Substitutions in a minibinder against a phage ABA sandwich domain-containing protein

The target was a phage ABA sandwich domain-containing protein, represented by this sequence: MTDSEMLELAAKAAGYDVRWHEQWACYVHVAPHNTDNPPSLAGQRQVWVPLTDDGDALRLAVKLGIRFQYDRNAPPELGLPRECATALINGRWYAKAPAHGGPEAATRRVIVRAAAELGKADQCR

The 78-residue binder began as this sequence: GLSLEEQLRELLARVEADPVVAENTVEYVRDDVRRSLATLAAGASPEERDGAHDTMLEMIRPLAKKSPDLREFLREVQ

Backbone model:
Amino acid sequence: MTDSEMLELAAKAAGYDVRWHEQWACYVHVAPHNTDNPPSLAGQRQVWVPLTDDGDALRLAVKLGIRFQYDRNAPPELGLPRECATALINGRWYAKAPAHGGPEAATRRVIVRAAAELGKADQCR
Amino acid sequence: GLSLEEQLRELLARVEADPVVAENTVEYVRDDVRRSLATLAAGASPEERDGAHDTMLEMIRPLAKKSPDLREFLREVQ
Repeated sequence: MTDSEMLELAAKAAGYDVRWHEQWACYVHVAPHNTDNPPSLAGQRQVWVPLTDDGDALRLAVKLGIRFQYDRNAPPELGLPRECATALINGRWYAKAPAHGGPEAATRRVIVRAAAELGKADQCR
Repeated sequence: GLSLEEQLRELLARVEADPVVAENTVEYVRDDVRRSLATLAAGASPEERDGAHDTMLEMIRPLAKKSPDLREFLREVQ
């Protein structure tokens, strides 16, 4: 699953209307009356970058009820790297991201991946 | 046969008693079992129950490589 596929599925799961902004190279929220114009709503966040922004990731997790954890001493006996993030998806504790890019990046990634899996399940309904 | 809740409790009991399982692994498994049991008690859907079962198996499989008791338990719960 590519990052763009993951982000689109995650947005779908959250009920966000997003589109790709070519110049900024990221997704942006689409307001009901905001088509192809630049974001213009004062005091409101238009960019949506949950893989790189802690706030976007946290709001996504809260909206979808995603449980997640970061382990600094995960046991190697379970085949886990010492530091990793994990997220719970429909009772399945399987979205794992090693902390190679740092603990916050790993945590954002498991949140977005869990959201994408929820969006993927909705496609199959 | 054991219910999924009973299997989770049995897994934890076996891991706690197993001399080859490291203490930090026991603590991790205990926390995971506790979270899974809480999810099930909150009224899990069939999909959530299947997911919890898969998560349990993912914990057992690496331990089964070094623990004969957990290897036998894995056969029982698959």

All structures and binding effects described here, however plausible, were computed rather than measured.

The first design carried N24Q, in binder helix 2, where the asparagine had only grazed target N73 and P75. Compared with the parent sequence, the variant ranked far lower for predicted binding. It could not be placed reliably on the target, suggesting little tolerance here for an amide one methylene longer.

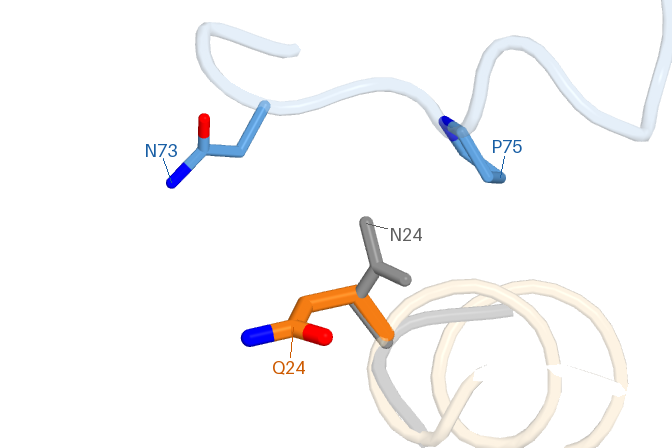
N24Q is overlaid on the parent pose near target N73 and P75, with the old side chain gray, the new one orange and target residues blue. Each close-up shows one of several predicted models, with close polar atoms joined by dashes; the discussion ignores those that don't recur across predictions.

V21E changed a binder loop residue that lightly touched target E77. Its predicted effect was a much weaker interaction. No dependable binding mode emerged, possibly because the new carboxylate repelled that of the target glutamate.

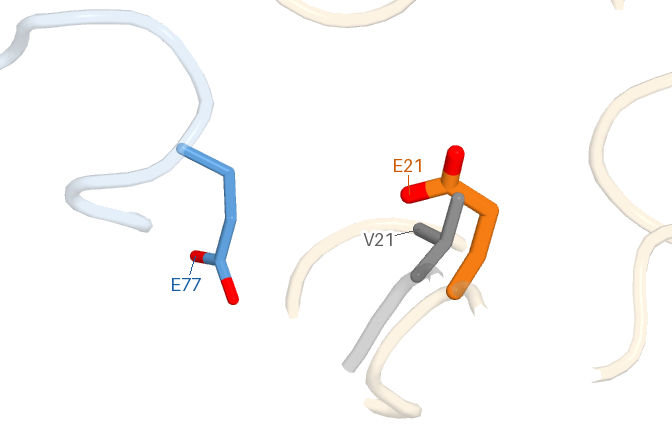
V21E is shown beside target E77.

Y28I+E58W altered two binder helices. Y28 had hydrogen-bonded to target D71 and lain against target A74, P75, L78 and L80, while E58 had formed a salt bridge with target R92. With both substitutions, binding was expected to weaken greatly. The complex became uncertain. Loss of the broad aromatic contact was a likely cause, although Y28I was never tested alone.

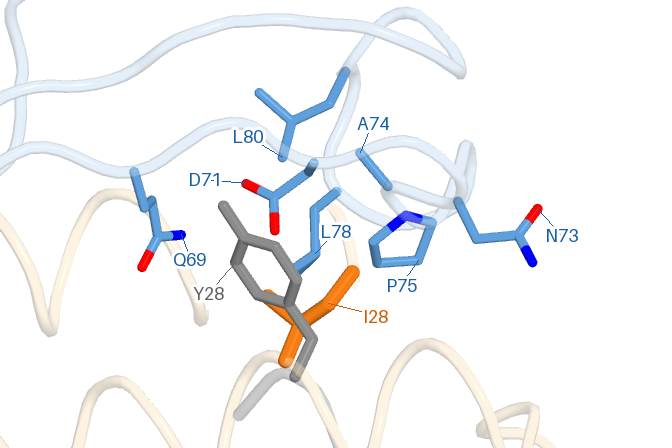
Y28I is overlaid on the parent pose among target Q69, D71, N73, A74, P75, L78 and L80.

E47Q removed a charge from helix 3, at a position that just reached target N90. The variant ranked about level with the parent sequence for predicted binding and was not retained. Q47 settled against target N90, and binder R35 against target W93, but these contacts apparently added little.

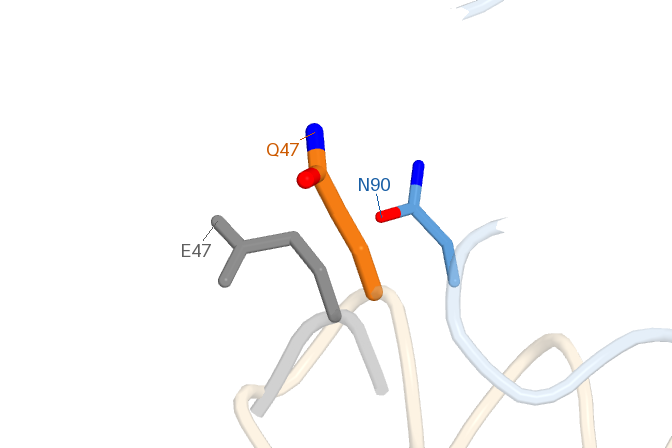
E47Q is shown beside target N90.

E48G+L63R replaced two helix 3 residues, the first resting on target N90 and the second on target E77 and L78. The pair weakened the modelled interaction. The binder adopted a different pose, with G48 and R63 merely brushing target Q23 and Q44, respectively. Losing packing at two distant points on the helix probably unseated it.

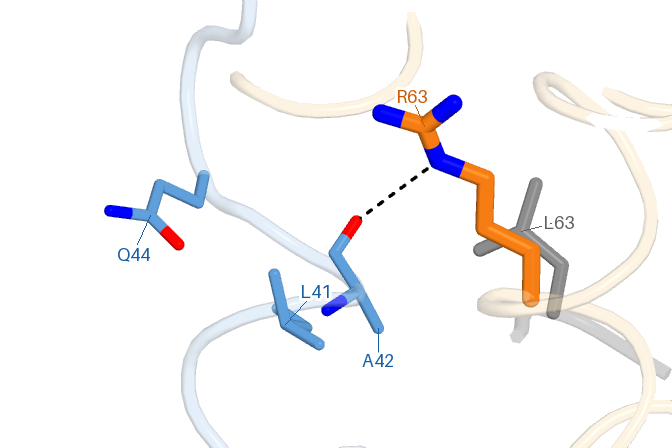
L63R is shown near target L41, A42 and Q44, with the parent binder overlaid on the new pose.

D31R reversed the charge of a helix 2 residue that had no consistent contact with the target. With this change, binding was predicted to strengthen. R31 formed a salt bridge with target D71, so the gain probably came from a long, positive side chain reaching an acidic partner. This design became the parent sequence.

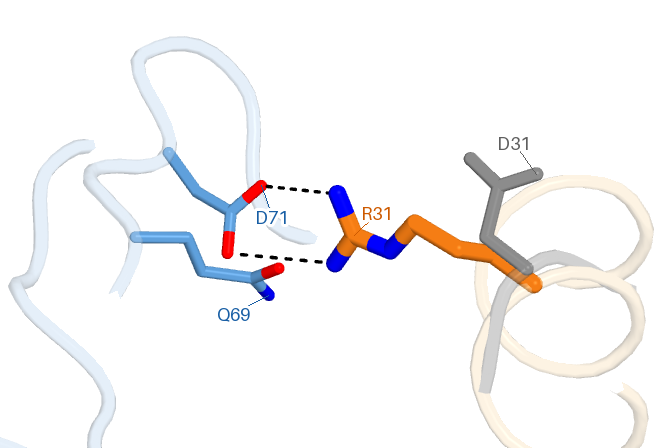
D31R is shown with target Q69 and D71.

In A22I+E47K, the original alanine had made a backbone hydrogen bond to target E77, and the glutamate had skimmed target N90. Against the new parent sequence, the variant ranked far lower for predicted binding. It had no reliable placement, so the effects of a branched loop residue and a charge reversal could not be separated.

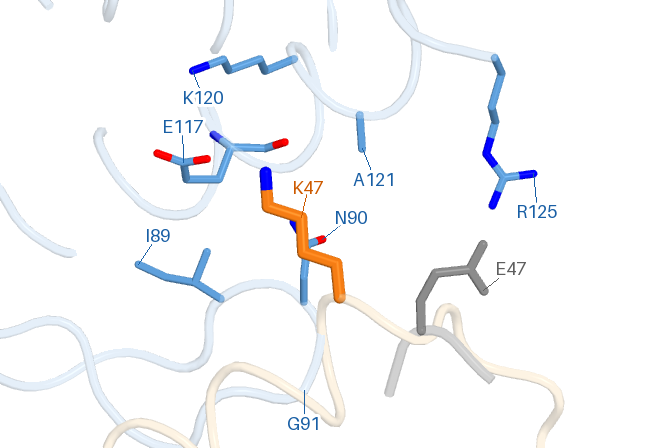
E47K is overlaid on the parent pose near target I89, N90, G91, E117, K120, A121 and R125.

E58R replaced the helix 3 glutamate that paired with target R92. It left the predicted interaction essentially unchanged and was not adopted. R58 hydrogen-bonded to the backbone of target W93 instead. Either this compensated for the salt bridge, or the bridge had contributed little.

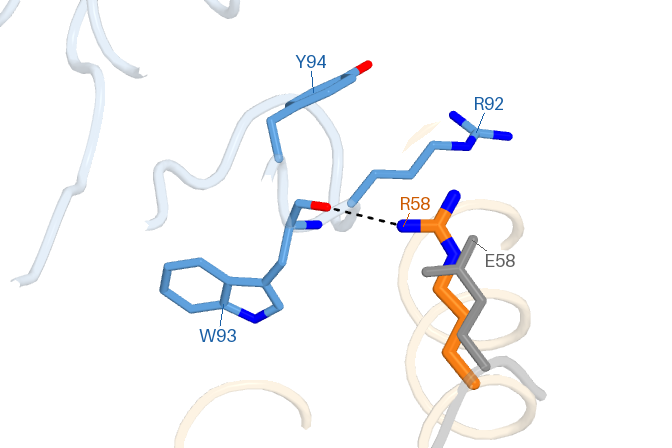
E58R is shown with target R92, W93 and Y94.

R31P exchanged the arginine that bridged to target D71 for proline. Once it was applied, binding was expected to weaken sharply. No credible complex was obtained. Proline cannot form the salt bridge and, lacking a backbone NH, probably also distorted helix 2.

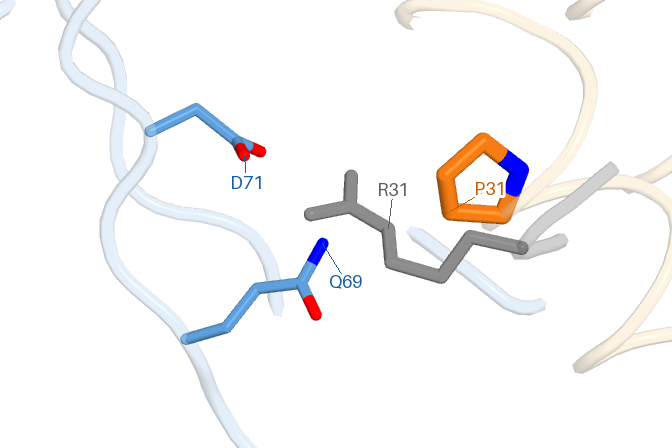
R31P is overlaid on the parent pose near target Q69 and D71.

V21F placed an aromatic ring where the loop valine had lightly touched target E77. The variant ranked above the parent sequence for predicted binding. F21 itself still only grazed that glutamate, but binder N24 now packed against target N73 and P75, and binder D32 gained a hydrogen bond to target W93, while binder T25 drew away from target P75 and L78. A large, uncharged side chain may therefore have helped indirectly, by adjusting how helix 2 sat. V21F was carried forward with D31R.

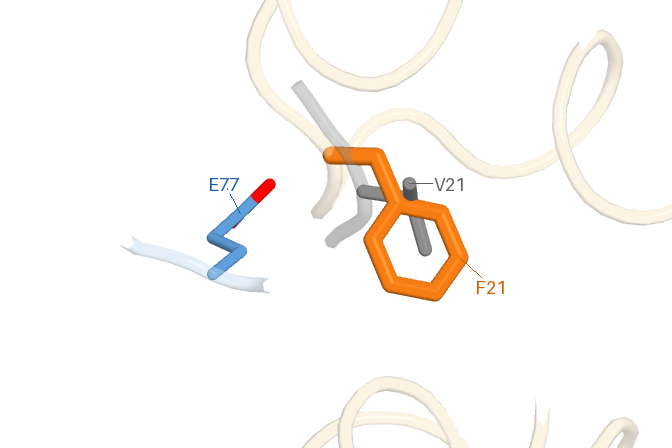
V21F is shown beside target E77.

D32Q+P62A changed an aspartate that hydrogen-bonded to and lay against target W93, and a proline that rested on target L78. Together they greatly weakened the predicted interaction. The binder's position became uncertain, and either the altered polar contact or the reduced nonpolar packing could have been responsible.

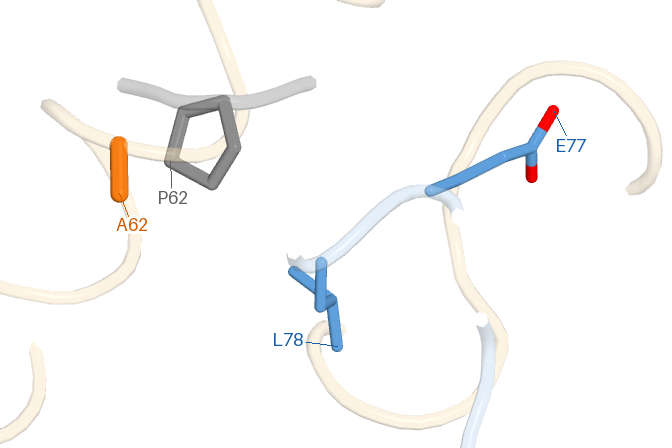
P62A is overlaid on the parent pose near target E77 and L78.

R35N shortened a helix 2 side chain that hydrogen-bonded to target Q69. With this substitution, binding was expected to weaken. N35 scarcely reached target R67. Binder D32 and T39 also lost hydrogen bonds to target W93 and R67, respectively, and binder M59 left target L78. Arginine's reach seemed to support the surrounding interface.

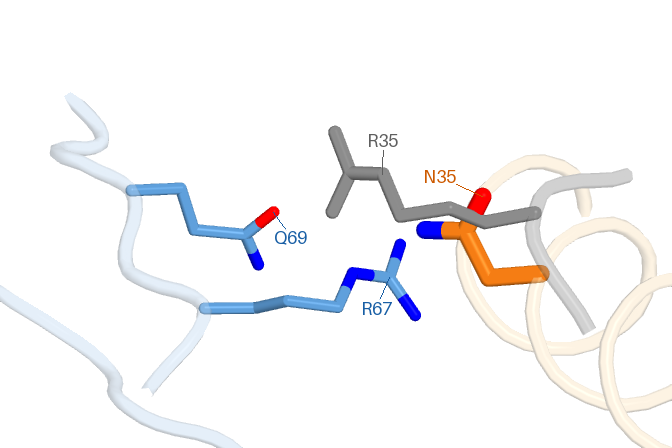
R35N is shown with target R67 and Q69.

E48D removed one methylene from the glutamate lying against target N90. Relative to the parent sequence, the variant ranked far lower for predicted binding. D48 kept that contact, and binder Y28 gained one with target A74. However, the salt bridge from binder D54 to target R92 disappeared, as did N24 packing against target N73 and the D32 hydrogen bond to target W93. The shorter side chain may have held its contact only by shifting the binder.

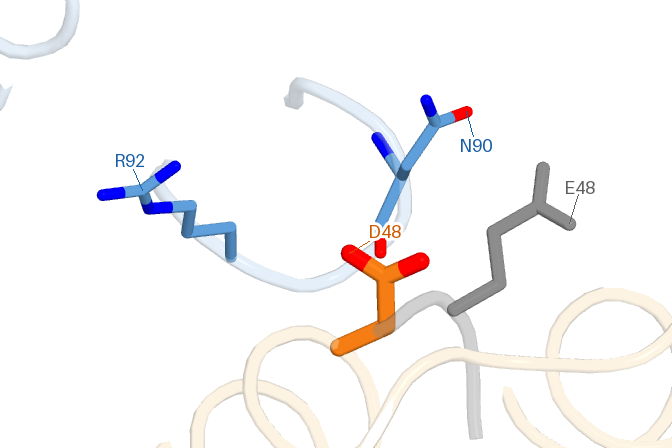
E48D is shown with target N90 and R92.

N24D replaced an asparagine that now hydrogen-bonded to the backbone of target N73 and packed against that residue and target P75. The result was a much weaker modelled interaction. D24 formed a salt bridge with target R82, while binder D32 lost its hydrogen bond to target W93 and binder M59 its packing against target L78. Together with N24Q, this suggested that the site favored both asparagine's length and its ability to donate a hydrogen bond.

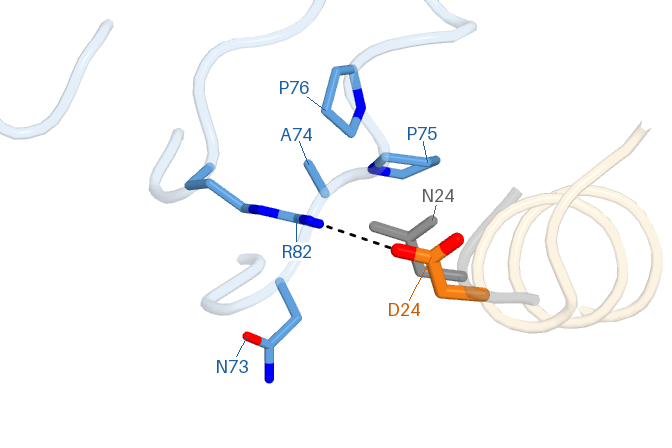
N24D is shown with target N73, A74, P75, P76 and R82.

E58A truncated the glutamate paired with target R92. With alanine in place, binding was predicted to stay about the same, and the parent sequence was kept. A58 only brushed target Y94, and the same binder D32 and M59 contacts were lost as with N24D. Neither those contacts nor the salt bridge at position 58 appeared essential.

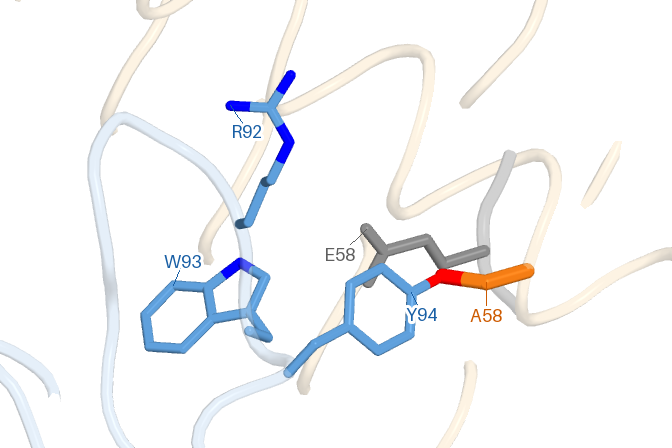
E58A is shown with target R92, W93 and Y94.

A52I+E58R changed two helix 3 residues, an alanine in slight contact with target G91 and the glutamate bridging to target R92. The variant ranked higher for predicted binding and replaced the parent sequence. I52 lightly touched target N90 and G91, R58 grazed target W93, and binder R35 gained packing against target R67. Binder Y28 stopped packing against target D71, and binder T39 and T55 lost hydrogen bonds to target R67 and the W93 backbone. These contacts did not clearly explain the gain. The earlier neutrality of E58R pointed toward A52I or the combination, but A52I was not tested alone.

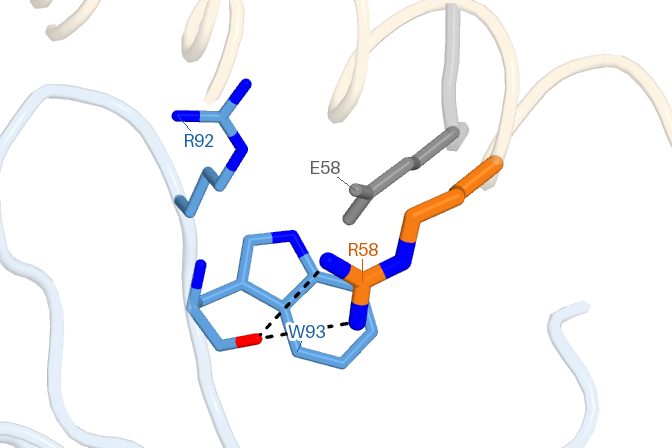
E58R, from A52I+E58R, is shown with target R92 and W93.

The best design overall, V21F+D31R+A52I+E58R, had a confidently modelled interface and ranked far above the start for predicted binding. Its sequence was: GLSLEEQLRELLARVEADPVFAENTVEYVRRDVRRSLATLAAGASPEERDGIHDTMLRMIRPLAKKSPDLREFLREVQ

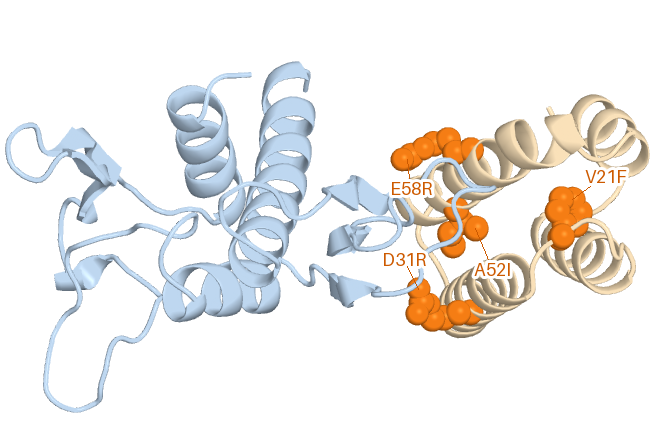
The final complex is shown with the target pale blue, the binder pale orange and the side chains that differ from the start as orange spheres.

The predictions favored a binder that covered the target's N73–L80 loop and engaged the neighboring strands. On binder helix 2, this meant asparagine at 24 for target N73 and P75, arginine at 31 for target D71, arginine at 35 for target Q69, and probably tyrosine at 28 against target P75, L78 and L80. On helix 3, it meant glutamate at 48 against target N90. The final model also placed nonpolar M59, P62 and L63 against target L78, D54 against target R92, T55 against target G91 and W93, and T25, K66 and the A22 backbone around target E77, although none of these was varied alone.

At the margins, the predictions favored phenylalanine at binder position 21 and isoleucine at 52 alongside R58, while position 58 itself tolerated acidic, basic and small side chains. They disfavored negative charge at 21 or 24, proline at 31, a short side chain at 35, and even a one-methylene change in length at 24 or 48.